A minibinder against perlucin-like protein isoform X1 from Mya arenaria

Target sequence: MKIPWIFYGTLGFAFVAVRSVVSLATCPDSWIAFHESCYFFAQHESASFNEAEHFCQAHGAHLITIDDVHENNFVLSVVEDHIGVLWWIGLTDSITEGEWKWIPSDESPSFTFWDEGQPEDHSSRDQDCVALHNSFHYKWHDDVCTMKHPPICEKPSGSEVVTIG

Starting binder, 76 residues: NNMYLHLESDIPVKKGGHSKHIEVESNDPDELFEMAKSEIEKFFDEIGDDSPELKKAEKEIIKEVKALIEEVLSKQ

This is the structural model for those sequences.
Amino acid sequence: MKIPWIFYGTLGFAFVAVRSVVSLATCPDSWIAFHESCYFFAQHESASFNEAEHFCQAHGAHLITIDDVHENNFVLSVVEDHIGVLWWIGLTDSITEGEWKWIPSDESPSFTFWDEGQPEDHSSRDQDCVALHNSFHYKWHDDVCTMKHPPICEKPSGSEVVTIG
Amino acid sequence: NNMYLHLESDIPVKKGGHSKHIEVESNDPDELFEMAKSEIEKFFDEIGDDSPELKKAEKEIIKEVKALIEEVLSKQ
């Protein structure tokens, strides 16, 4: 039976018109699906910021961009089980000092989760890269880009959408 | 979990429409389906309207969710 919007457009009172949209996002094994993205928390990798980005790129991904509070809360729900781990994210000011940009898009962050007093550049050693800091509820801290931390990689999911009704 | 299913359902009735947002996740497609089915059944039960049209809609949504999961897995 065809159930188009056309069927009930003029007779809505006599029949209940149910509209549903179902989406299914799928990810490779070891990647976690959230909304329309796949995430890999590469907890066993020890990498500089650049090595971390190349690692993600080798998997068809990029270092995570954290765009809103919902994505941030999802990330926190995963990393809180990994006590003592700092995680690279895709935020850097290495192109223009003091201008923090997401490395895949070159966009300024619209959502931020900086720890109090961060970002901080007290040393002459350019702390141009950003990690989630375990001691501060995984808030954002700038760090020296050559420090070794595991990456969080992000890529688009395989996604299918069906409209029902 | 490597599968994430999101369902938005909107039932426009003249006197206070009903809408629901369902999110379920799992590594097991059978578990994913059963979780989604359970949430859909709960939503329609909360409406409290046993009309044939709503019962038919509920069954159709559940069937289409199962078909979607099966279709996506067959492409893997």

The site centers on an extended target strand running from Phe15 to Thr26. The binder's first strand pairs with it through backbone hydrogen bonds, and binder Tyr4 rests on target Ala33, Phe34 and His35. The binder's second helix covers target Val18, Val22 and Leu24 and reaches a neighboring strand at Glu160, Val162 and Ile164. The structures here are computed rather than measured, so every binding effect is a prediction. Each design edits the parent sequence, meaning the best one so far.

With Y4W/H6T, the binder is predicted to hold the target more firmly, and this design becomes the parent sequence. Both first-strand positions keep their contacts: Trp4 pairs with target Ala25 and lies on Ala33, Phe34 and His35, while Thr6 pairs with target Ser23. A broader ring or threonine's preference for strands could help, but their effects cannot be separated.

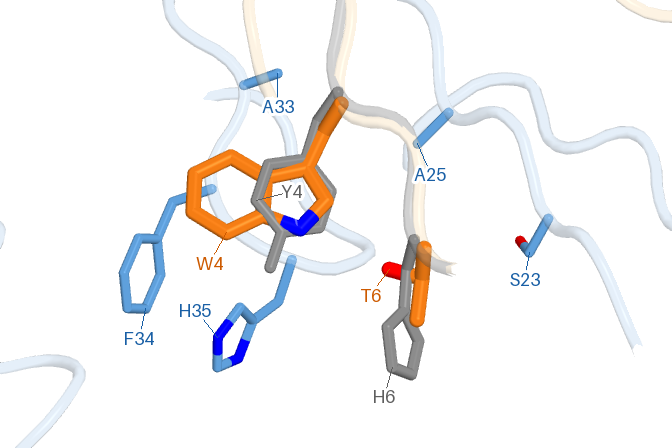
Y4W/H6T beside target Ser23, Ala25 and Ala33 to His35, with old side chains gray, new ones orange and target residues blue. Each close-up shows one of several predicted models, with close polar atoms joined by dashes; the text counts only contacts that most of the models share.

The expected effect of N1A/E23A on affinity is strongly detrimental, and no reliable complex emerges. In the parent, binder Asn1 has no consistent target contact, and Glu23, on the second strand, only grazes target His35. Such sparse contacts do not explain the loss.

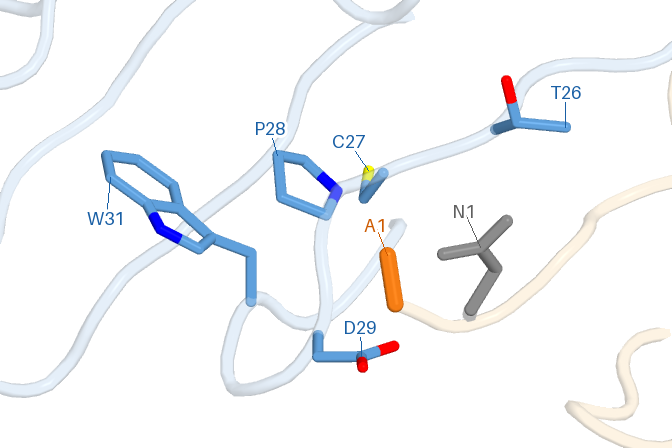
N1A overlaid on the parent's pose, near target Cys27, Pro28 and Asp29.

The T6Y/S9D interface is likely far worse than the parent's, with its placement uncertain. Binder Thr6 had paired with target Ser23, and Ser9 had hydrogen-bonded to target Ser20. A bulky ring might crowd the paired strands, or aspartate, a poor strand former, might disturb them.

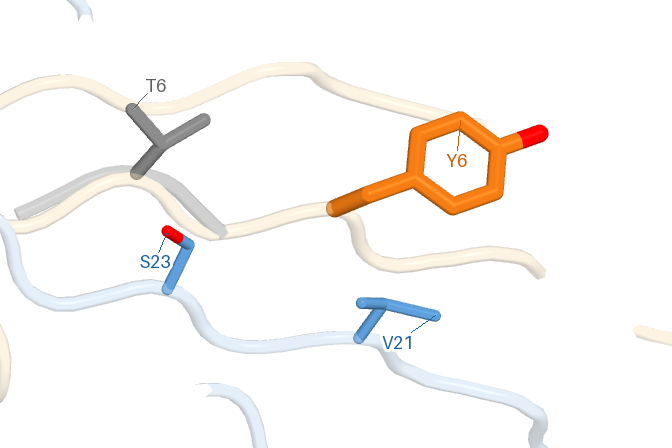
T6Y overlaid on the parent's pose, near target Val21 and Ser23.

When E53V/I61D is applied, contact with the target should weaken sharply, and the model finds no dependable binding position. On the parent's second helix, Glu53 lies against target Val16, and Ile61 against Ser20 and Ile164. Putting a charge on that partly hydrophobic surface is a plausible cost, though Val53 may contribute.

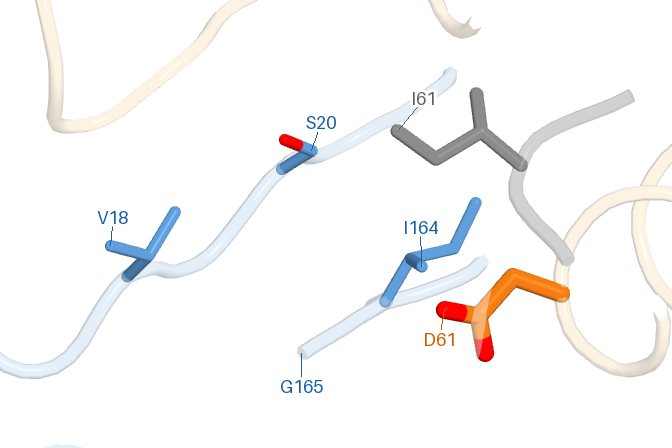
I61D near target Val18, Ser20 and Ile164.

The E25W/I61S design is predicted to perform worse than the parent. Binder Glu25, on the second strand, had brushed target Ala33, and Trp25 finds no lasting contact. Ser61 scarcely reaches target Ser20 and Ile164, suggesting that it is too small to replace isoleucine's packing.

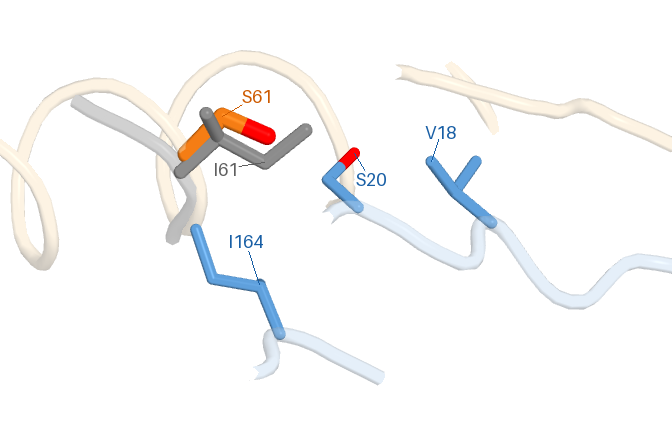
I61S near target Val18, Ser20 and Ile164.

With N2H, the modeled binder holds the target much less firmly and has no well-defined placement. Asn2, in the binder's opening loop, had nestled against target Cys27 and formed a backbone hydrogen bond with it. This edit stands alone, so the position is sensitive, perhaps because a ring fits poorly where the small amide sat.

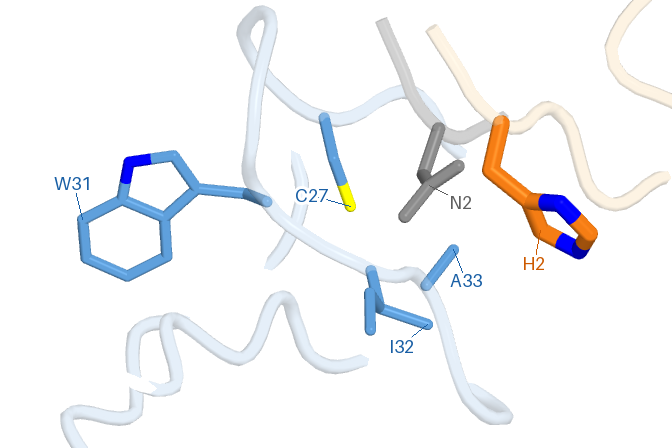
N2H near target Cys27, Trp31, Ile32 and Ala33.

The predicted effect of N1L/L7K on affinity is severely detrimental, leaving the complex unresolved. Binder Asn1 has no stable contact to lose, but first-strand Leu7 had rested on target Val22. Lysine probably suits that nonpolar spot poorly, although both designs that replace Asn1 fare badly, so it cannot be dismissed.

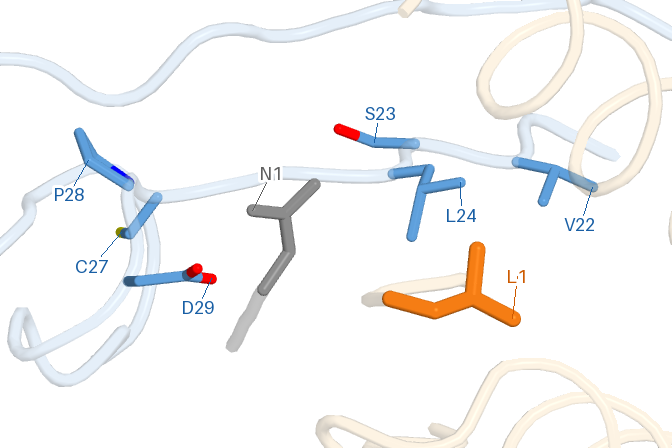
N1L overlaid on the parent's pose, with target Val22 to Leu24 and Cys27 to Asp29.

The E71K interface is likely about equal to the parent's, and the edit is not kept. On the second helix, Glu71 sat near the like charge of target Glu160, and Lys71 forms a salt bridge with it. The bridge brings no evident gain, possibly because water competes for both charges.

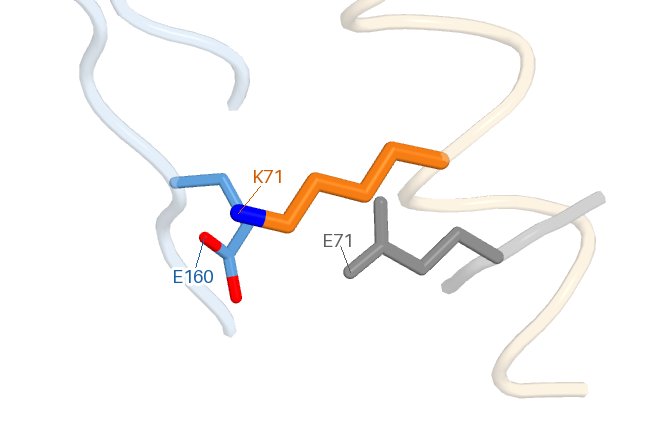
E71K beside target Glu160.

When L32F is applied, binding should weaken greatly. Leu32, on the binder's first helix, only skimmed target Leu24, whereas Phe32 packs against it. That added contact does not account for the outcome, though the larger ring might strain the binder's own core.

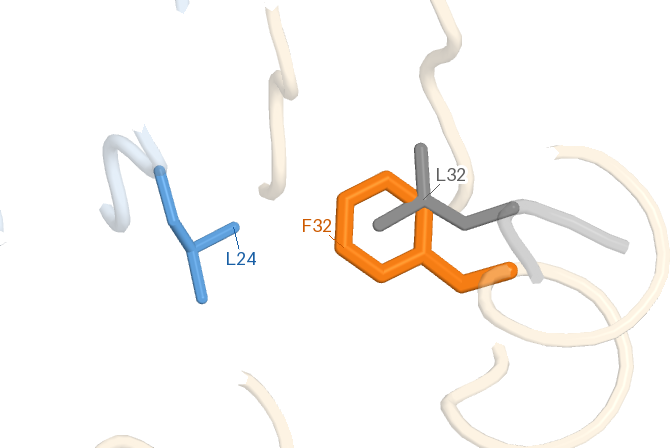
L32F beside target Leu24.

In the prediction, the E23L design performs far worse than the parent and settles into no convincing pose. Binder Glu23 has only marginal contact with target His35, which explains little. The single edit does show that this position matters, and it suggests that E23A could have caused the earlier N1A/E23A loss.

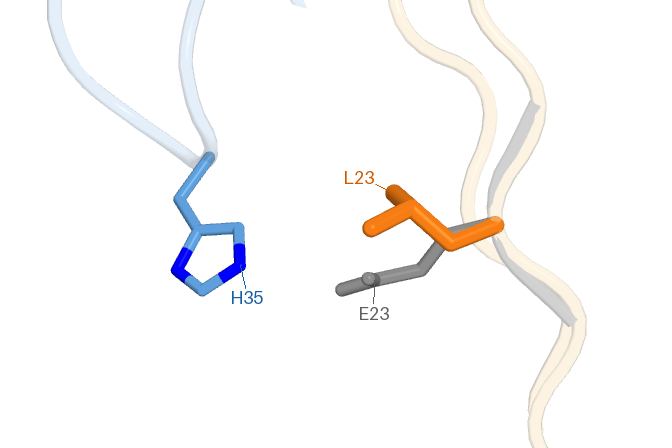
E23L overlaid on the parent's pose, beside target His35.

With T6F/A57F, the binder is expected to hold the target far less firmly, and its docking is uncertain. Thr6 had paired with target Ser23, while second-helix Ala57 sat against target Val18. Either ring could crowd the interface. Both designs with tyrosine or phenylalanine at position 6 fare badly, but each carries another edit.

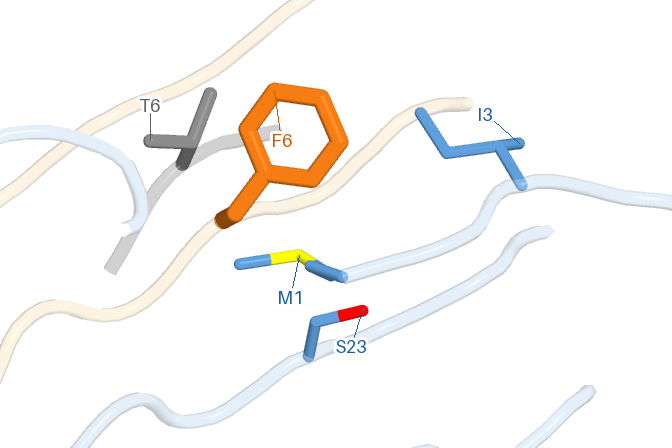
T6F near target Met1, Ile3 and Ser23.

The computed effect of I61T/L68V on affinity is detrimental. Both edits shrink side chains on the second helix. Thr61 hardly reaches target Ser20 and Ile164, and Val68 keeps target Val22 and Val162 but loses leucine's contacts with Leu24 and Glu160. Thinner hydrophobic packing is the likely cause.

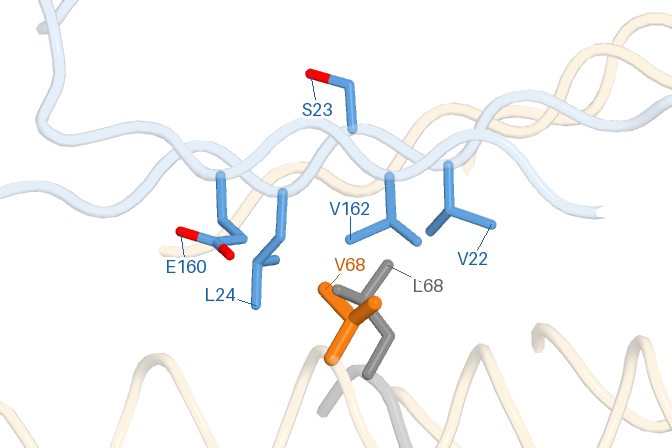
L68V near target Val22, Leu24, Glu160 and Val162.

The P12E interface is likely better than the parent's, and this design becomes the parent sequence. First-strand Pro12 barely met target Ala17, whereas Glu12 forms a backbone hydrogen bond with it and lies against target Trp5. Proline lacks a backbone NH, so replacing it probably lets the strand pairing extend.

Nearby, binder Asp10 gains a salt bridge with target Arg19 and contact with Trp5, and binder Ser9 packs against target Ser20. In exchange, binder Leu5, Ala57 and Ile61 lose their contacts with target Val22, Val18 and Ser20, respectively.

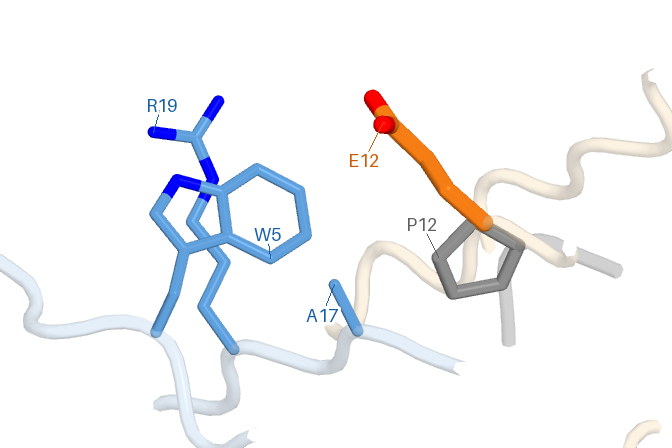
P12E near target Trp5, Ala17 and Arg19.

When E53Q/K75L is applied, binding should persist essentially unchanged, and the parent stays. On the second helix, Gln53 lies against target Phe15 as glutamate did, while Leu75 keeps lysine's contact with target Glu160 but loses Val162. Neither charge appears essential, unless the edits offset each other.

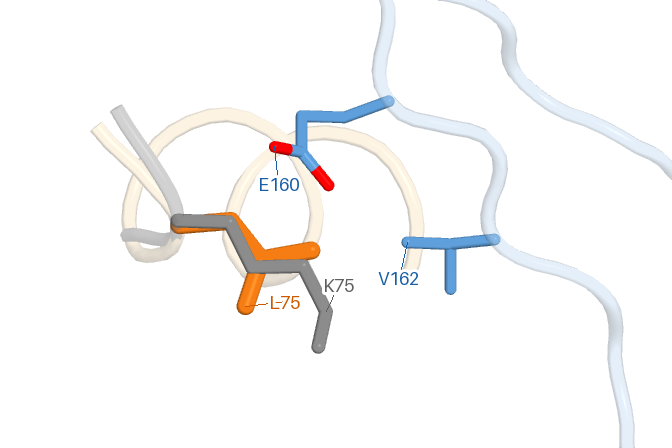
K75L near target Glu160 and Val162.

The W4F/Q76V design is predicted to outperform the parent and replaces it. Phe4 retains tryptophan's pairing with target Ala25 and its packing on Ala33, Phe34 and His35. At the binder's tail, Val76 meets target Leu24 as glutamine did, perhaps offering a better nonpolar match. Binder Asn2 also gains a hydrogen bond to target Asp29. Neither edit can be credited alone.

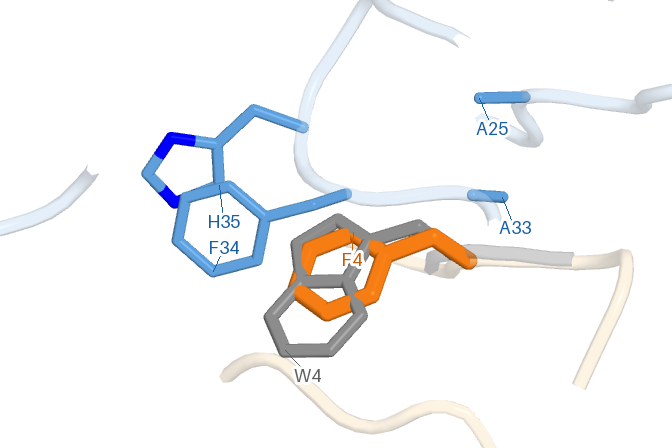
W4F beside target Ala25, Ala33, Phe34 and His35.

With F4L/L73R, the binder is predicted to hold the target less firmly. Leu4 keeps target Ala25, Ala33 and Phe34 but no longer reaches His35. On the second helix, Arg73 gives up leucine's faint contact with target Leu24. Binder Glu71 gains a hydrogen bond to target Thr163, but binder Leu68 loses target Val22 and Val162, and binder Ile69 loses Val22. The missing ring and the looser helix are both plausible causes.

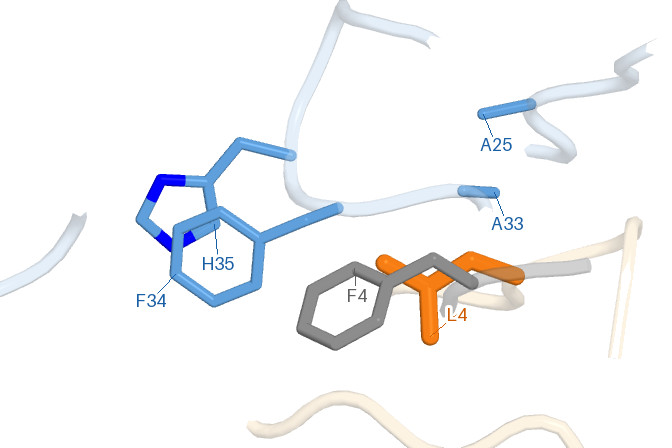
F4L beside target Ala25, Ala33, Phe34 and His35.

The best design overall comes from the W4F/Q76V step. It carries Y4F/H6T/P12E/Q76V relative to the start, with a confidently modeled interface and a large predicted improvement in binding.

Final binder: NNMFLTLESDIEVKKGGHSKHIEVESNDPDELFEMAKSEIEKFFDEIGDDSPELKKAEKEIIKEVKALIEEVLSKV

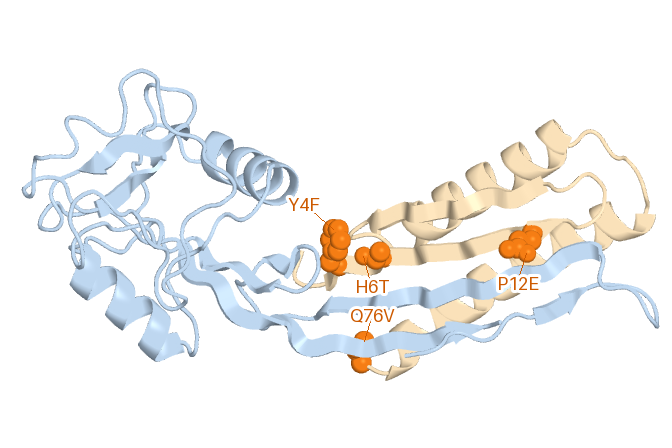
The final complex, with the target pale blue, the binder pale orange and side chains that differ from the start as orange spheres.

The predictions favor a binder whose first strand pairs along the target from Phe15 to Cys27. On the binder, that means asparagine at position 2, an aromatic ring at 4 reaching target His35, compact threonine at 6 and glutamate in place of proline at 12. Binder Leu7 covers target Val22, Ser9 hydrogen-bonds to target Ser20, and Asp10 complements target Arg19.

They also favor substantial aliphatic side chains along the second helix and tail. Binder Ile61 meets target Tyr8 and Val18 in the final model, while Leu68, Ile69, Val72 and Val76 together cover target Val22, Leu24, Val162 and Ile164. Changing charges near target Glu160 brings no predicted gain.

The clearest edits to avoid are N2H, E23L and L32F, each strongly unfavorable alone. Paired edits also argue, less conclusively, against large rings at binder positions 6 and 57, lysine at 7, aspartate at 9, small or charged residues at 61, and a shorter side chain at 68.